Scientist: The target is a bacterial DNA binding HTH domain-containing protein.

Target sequence: MDIQKPTFTHIISKVSRSSSPGLPELRSVRNRYLAEVERFYLTELMKCTSGNVTSACKISGVSRSRLYALLHKHEISRHM

Starting minibinder: QNQQEEEEEIIFEAILEFAKKILEEIKKNPKNKEKILAAFGKLLQKLYQWQDGKISIEDVIKEMEEAKEILEEN

Computed backbone of the complex, before any changes:
């Protein structure tokens, strides 16, 4: 019991047993969640760095070009 | 036939759902905000690498578990 608490791996194996939507529906739901996580993360990242892109890249490890693309995608201002 | 791909999409979604819950903790307890943001940046990089076919879903799960441990050290 204490050796292994309910882990993410255990949860994943249970999910694979359920009858699920087809692959396009799964990808649609996944993309929506990814967009939500990206937007929340970028908002907090830019607040933390006061809009400094160099600092944001350093903290996140995300490339500069990807960071700009993400900020544009989510309409997040870097002028904070 | 696409069972493996469907399982990986479900795993990816579960990782994102977990990530969302952890990010909400930043609002509650911001004292480790930069450390949390750094851990999530690493997780996002792994998610993108998986989408690009460069790493396995197991590498992403490992990174998610590491991010979880950092946040539990609050």
């Amino acid at each position: 019991m204490d050796i292994q608490k309910p882990t993410f791996t255990h949860i994943i194996s249970k999910v694979s047993r359920s009858s699920s939507p087809g692959l396009p529906e799964l990808r649609s739901v996944r993309n929506r969640y990814l967009a939500e996580v990206e937007r929340f993360y970028l908002t907090e990242l830019m607040k933390c760095t006061s809009g400094n892109v160099t600092s944001a890249c350093k903290i996140s490890g995300v490339s500069r070009s990807r960071l700009y693309a993400l900020l544009h995608k989510h309409e997040i201002s870097r002028h904070m | 036939q696409n069972q493996q791909e469907e399982e990986e999409e479900i795993i990816f979604e579960a990782i994102l759902e977990f990530a969302k819950k952890i990010l909400e903790e930043i609002k509650k307890n911001p004292k480790n905000k930069e450390k949390i943001l750094a851990a999530f940046g690493k997780l996002l990089q792994k998610l993108y690498q998986w989408q690009d076919g460069k790493i396995s879903i197991e590498d992403v799960i490992k990174e998610m578990e590491e991010a979880k441990e950092i946040l539990e050290e609050n």

Colleague: Every structure and binding outcome here is a computed prediction, not a measurement.

Scientist: The first design is L23M+I61M. Binder L23 rests against target F40 and Y41, and binder I61 against target F8. What happens?

Colleague: Predicted binding is about the same, so the starting design remains the baseline. The binder shifts, M23 keeps only target F40, and M61 has no steady partner. A new contact between binder I26 and target E44 may offset the losses.

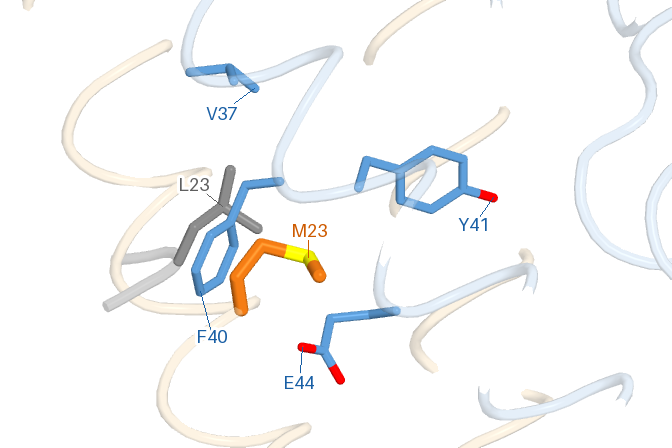
L23M, with the old side chain in gray, the new one in orange, and target V37, F40, Y41 and E44 in blue. Here and below, any dashes link polar atoms that lie close in one sampled model; some don't hold up in repeat predictions, and the text doesn't count them.

Scientist: What about L23K+M64L? That replaces the same leucine, along with a methionine touching target F8.

Colleague: It is a better predicted binder and becomes the baseline. In a shifted pose, K23 lies against target E44, though near the like charge of target K47, and L64 makes no steady contact. Binder E8 replaces E9 in a salt bridge with target R30. The repositioning may help, but neither substitution can be credited alone.

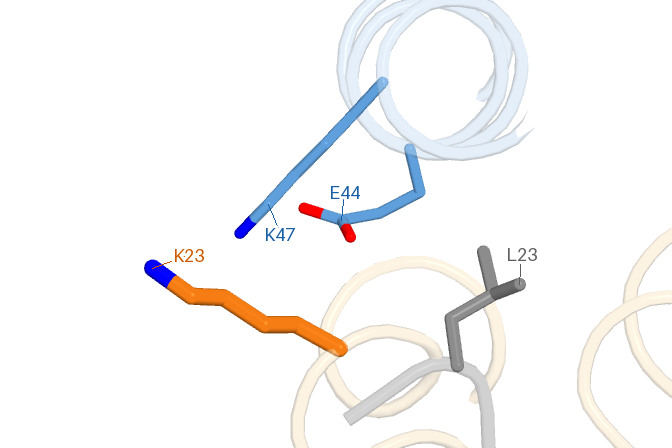
L23K near target E44 and K47, with the old binder laid onto the new pose.

Scientist: In E8D+E34W, one glutamate makes that bridge to target R30 and the other touches target I59. How does it fare?

Colleague: It draws level in the prediction, and the baseline stays. The pose shifts and W34 spreads over target C48, T49 and I59, while the shorter D8 hardly reaches target R30. The effects may cancel, or both may be small.

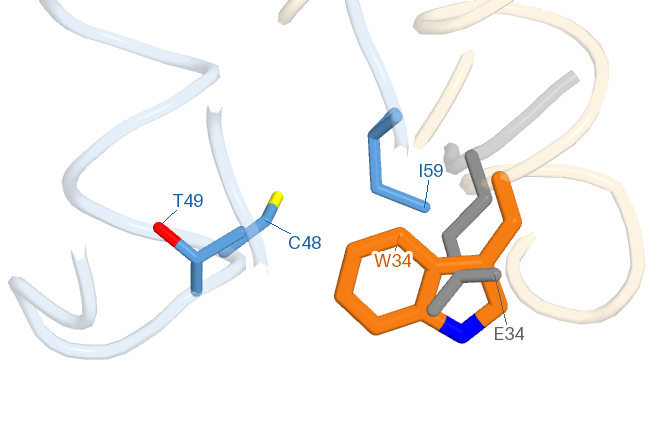
E34W beside target C48, T49 and I59.

Scientist: And L44S+Q45L? Binder L44 sits against target Y41, while Q45 touches target G61 and V62 and hydrogen-bonds to the G61 backbone.

Colleague: This comes out far behind in the prediction. The binder cannot be placed reliably, so its new contacts are unknown. Serine offers little hydrophobic surface and leucine's side chain cannot hydrogen-bond, so either loss could be responsible.

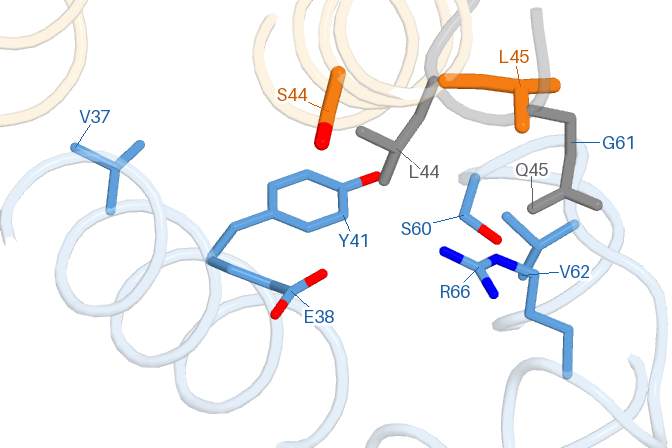
L44S+Q45L with target V37, E38, Y41, S60, G61, V62 and R66.

Scientist: Next is L16N+A38L. Binder L16 nestles among target Y33, E36, V37 and F40, and A38 grazes target I59.

Colleague: It is a much poorer predicted binder. The pose shifts, and although L38 meets target I59, N16 only brushes target Y33, E36 and V37. A polar amide probably suits this largely hydrophobic patch badly.

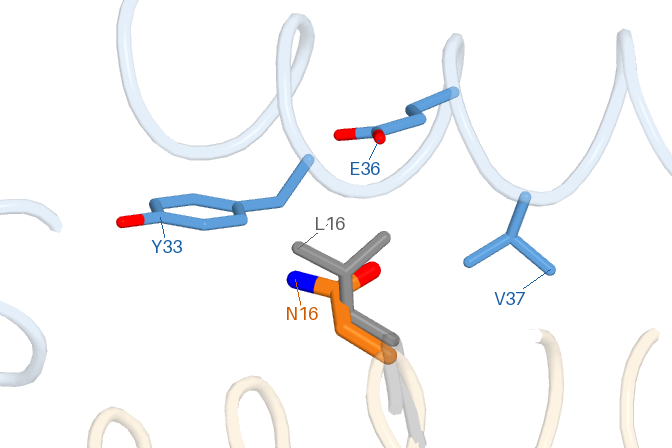
L16N near target Y33, E36 and V37, with the old binder laid onto the new pose.

Scientist: How about L16A+I70V? That changes the same leucine, plus a residue in the binder's third helix with no steady target contact.

Colleague: The pair is predicted to destabilize the complex. A16 scarcely reaches target Y33 and V37, and V70 stays off the interface. Alanine is nonpolar but probably too small to fill the leucine's space.

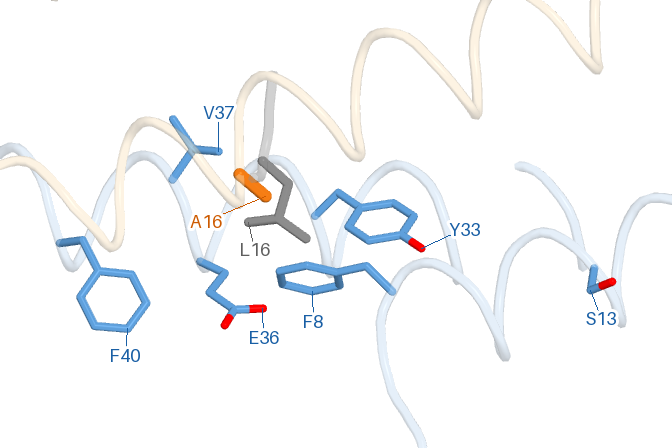
L16A with target F8, S13, Y33, E36, V37 and F40.

Scientist: What does E8D+I26K do? Binder E8 pairs with target R30, and I26 has no steady partner in the baseline.

Colleague: It comes out behind in the prediction. D8 keeps the salt bridge and K26 finds no partner, but the binder moves and its E13 loses a hydrogen bond to target Y33. That rearrangement may be the cost.

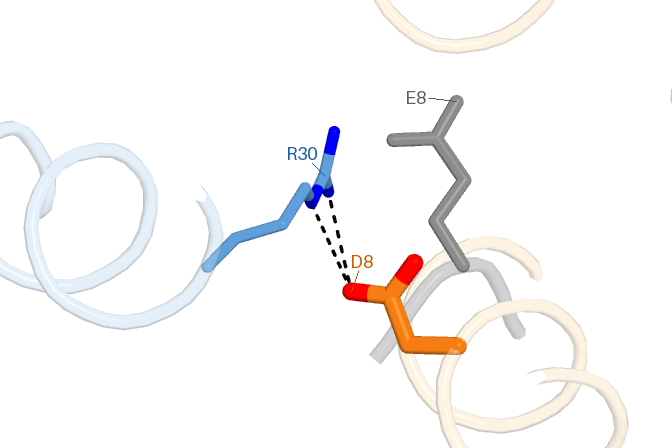
E8D beside target R30.

Scientist: Then F12W+A19F, both in the binder's first helix. F12 touches target Y33, and A19 touches target V37.

Colleague: Together they are predicted to stabilize the complex, and this becomes the baseline. W12 lies against target R30, Y33 and L34, while F19 spans target V37 and Y41. The larger rings probably cover the target helix more fully, though their separate contributions are unknown.

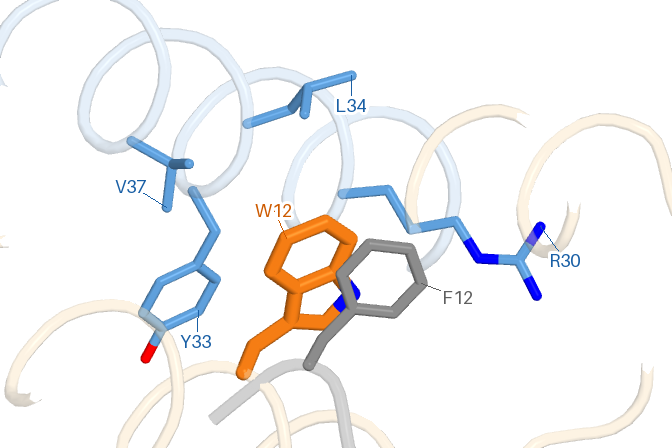
F12W with target R30, Y33, L34 and V37.

Scientist: What follows from A38I+Q45N? Binder A38 grazes target I59, and Q45 holds the target loop at G61 and V62.

Colleague: The result is a poorer predicted binder. I38 reaches target I59, but N45 bonds to the backbone of target S60 and gives up G61 and V62. The shorter amide may fit this loop less well.

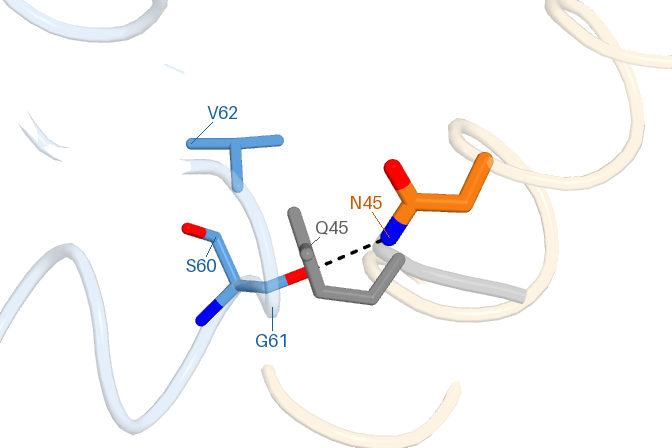
Q45N beside target S60, G61 and V62.

Scientist: And E7R+L16P? Binder E7 has no steady contact, while L16 fills the patch between target Y33 and F40.

Colleague: In the prediction, it comes out behind. R7 has no partner either, and P16 touches target F8 and Y33 in a shifted pose. Proline lacks a backbone amide hydrogen, so it may distort the first helix as well as remove leucine's packing.

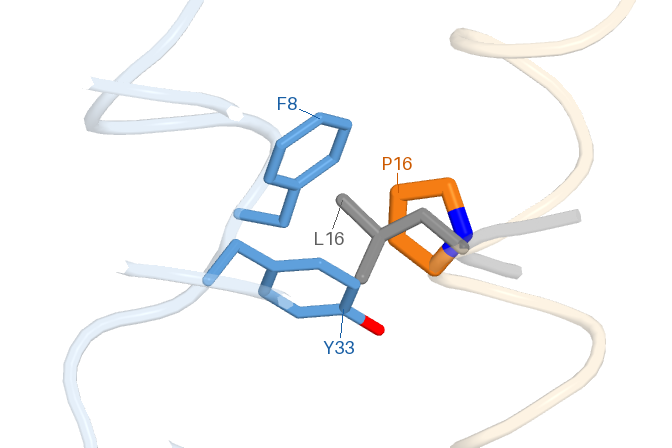
L16P near target F8 and Y33, with the old binder laid onto the new pose.

Scientist: N29A+K62A changes a binder loop and the third helix, at positions with no steady target contact. What is the outcome?

Colleague: It is predicted to destabilize the complex. Neither alanine engages the target, yet the pose shifts and binder E8 loses target R30. The contacts offer no direct explanation.

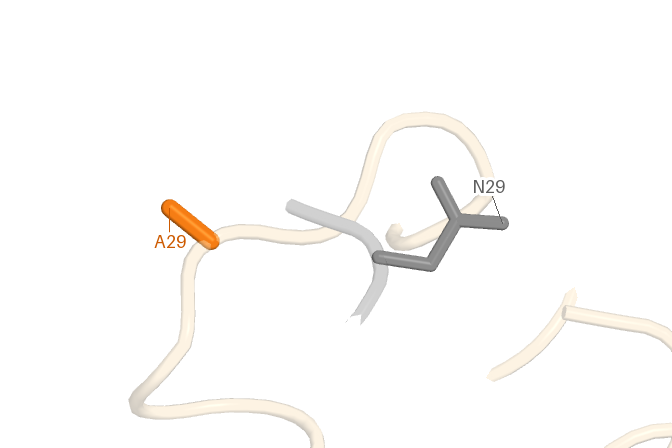
N29A, with the old binder laid onto the new pose and no target residue close enough to draw.

Scientist: Consider Y48D+E66R. Binder Y48 lies against target L34 and R66 and hydrogen-bonds to target E38. Binder E66 has no steady partner.

Colleague: That is a far poorer predicted binder. The pose shifts, and D48 forms a salt bridge with target R66 but sits near the negative target E38. The binder's new R66 stays unengaged. Losing the ring and its hydrogen bond probably outweighs the new bridge.

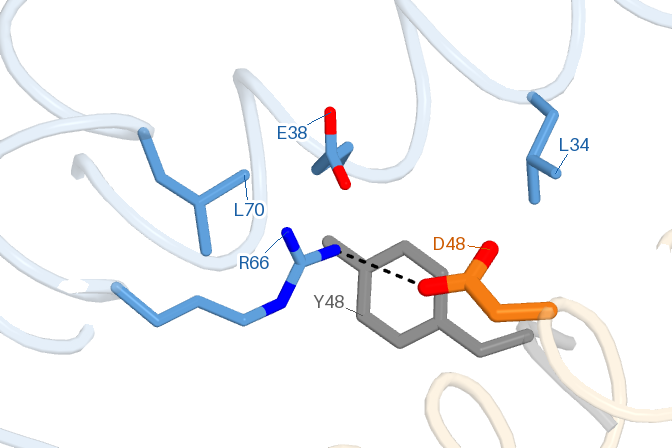
Y48D with target L34, E38, R66 and L70.

Scientist: What about L16P+Y48D, replacing both the leucine on target Y33 through F40 and the tyrosine bonded to target E38?

Colleague: It comes out behind the baseline in the prediction. With the binder displaced, P16 touches target F8 and Y33, and D48 pairs with target R66. Lost packing is the likely cause, though the contacts don't explain why the drop is smaller than for Y48D+E66R.

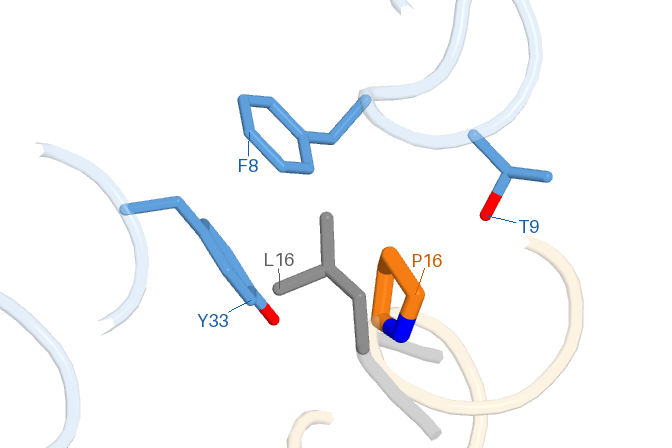
L16P near target F8, T9 and Y33, with the old binder laid onto the new pose.

Scientist: And L16P+Q45N, changing that leucine and the glutamine bonded to target G61?

Colleague: This is predicted to destabilize the complex greatly. P16 again meets target F8 and Y33 in a shifted pose, and N45 switches to the backbone of target S60. Disturbing both contact helices probably leaves the binder poorly seated.

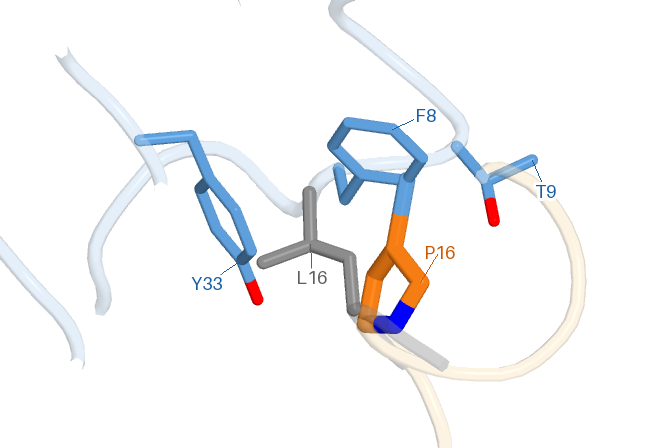
L16P with target F8, T9 and Y33, the old binder overlaid on the new pose.

Scientist: Q45N+Y48D stays within the binder's second helix, where the old residues hydrogen-bond to target G61 and E38. How does it compare?

Colleague: The prediction puts it far behind. N45 bonds to target S60, D48 pairs with target R66, and the binder moves. These replacement polar contacts apparently cannot make up for the original bonds and packing.

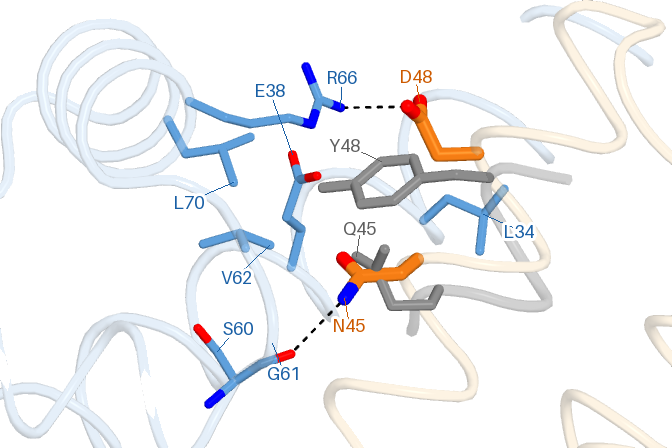
Q45N+Y48D with target L34, E38, S60, G61, V62, R66 and L70.

Scientist: Take Y48D+Q51M. Binder Y48 contacts target L34, E38 and R66, while Q51 only brushes target N31 and L34.

Colleague: It makes a much poorer predicted binder. In a shifted pose, M51 gains target R27, R30 and L34, and D48 again bridges to target R66. Every pairing with Y48D loses ground, which points to the tyrosine's loss without isolating it.

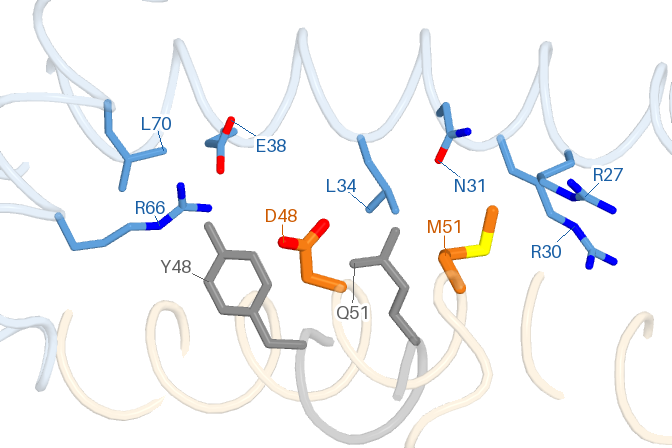
Y48D+Q51M with target R27, R30, N31, L34, E38, R66 and L70.

Scientist: What of K33V+L37K? Binder K33 touches target C48. L37 sits among target Y41, E44, L45 and C48, with a backbone hydrogen bond to that tyrosine.

Colleague: The pair is predicted to destabilize the complex severely. No dependable pose emerges, so there are no new contacts to read. Burying lysine's charge in the leucine's mostly nonpolar site is a plausible cause.

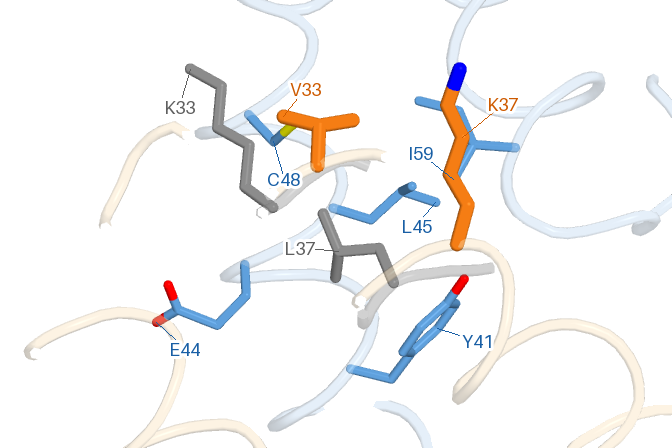
K33V+L37K laid onto the earlier design's pose, with target Y41, E44, L45, C48 and I59.

Scientist: How does Q45G+L47V fare? Binder Q45 holds target G61 and V62, and L47 just grazes target V37.

Colleague: It comes out far behind in the prediction. Neither new residue keeps a steady contact, and the pose shifts. Glycine removes the side chain that reaches the target loop and may also loosen the binder's helix.

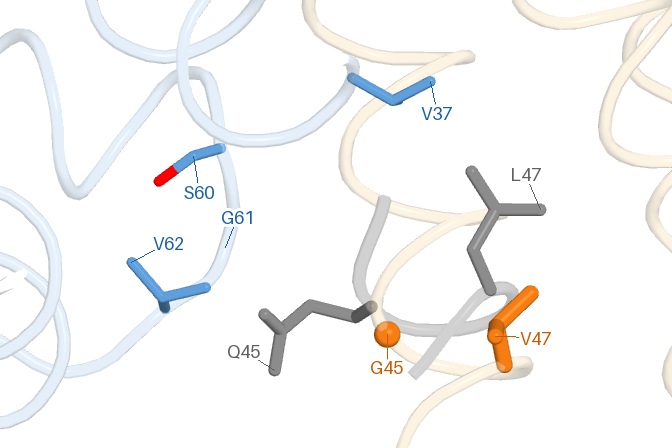
Q45G+L47V with target V37, S60, G61 and V62.

Scientist: And E6D+E8V? Binder E6 has no steady partner, while E8 lies along target R30 and forms a salt bridge with it.

Colleague: Predicted binding is essentially unchanged, so the baseline stays. D6 remains unengaged, V8 touches target L26, and binder I11 gains target I12. The salt bridge seems dispensable, or else the new packing compensates.

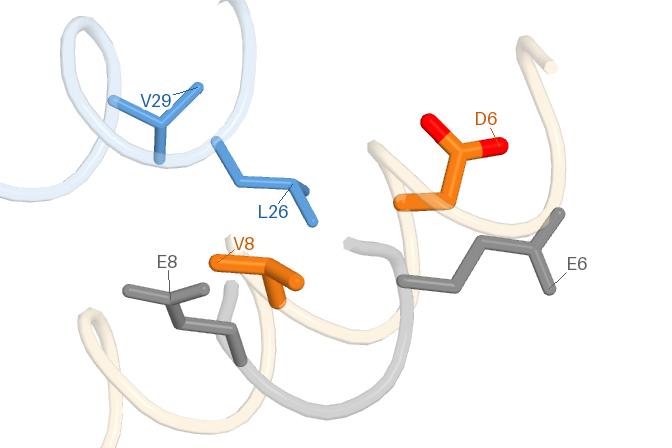
E6D+E8V near target L26 and V29, with the old binder laid onto the new pose.

Scientist: Which design is best overall?

Colleague: The one carrying L23K+M64L and F12W+A19F. It is a far better predicted binder than the start, with a confidently modelled interface.

Final sequence: QNQQEEEEEIIWEAILEFFKKIKEEIKKNPKNKEKILAAFGKLLQKLYQWQDGKISIEDVIKELEEAKEILEEN

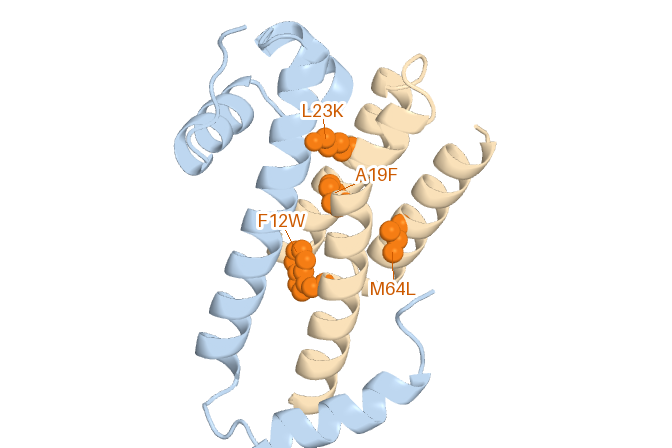
The whole final complex, with the target in pale blue, the binder in pale orange, and side chains that differ from the start as orange spheres.

Scientist: So what does this target want from a binder?

Colleague: The predictions favor broad hydrophobic coverage of the target helix around Y33, V37, F40 and Y41. On the binder's first helix, that means a bulky aliphatic residue like L16, flanked by the aromatics W12 and F19. On the second, they favor nonpolar L37 and L44 against target Y41, the long amide of Q45 reaching the backbone of target G61, and Y48 offering both a ring for packing and a hydroxyl for target E38.

They disfavor small, polar or proline residues at binder position 16, shorter or nonpolar replacements at 45, aspartate at 48, and probably lysine at 37 or serine at 44. Binder positions 8, 23 and 34 look more tolerant, and a new salt bridge seems a poor trade for central packing. Because the substitutions come in pairs, each single-position preference is an inference.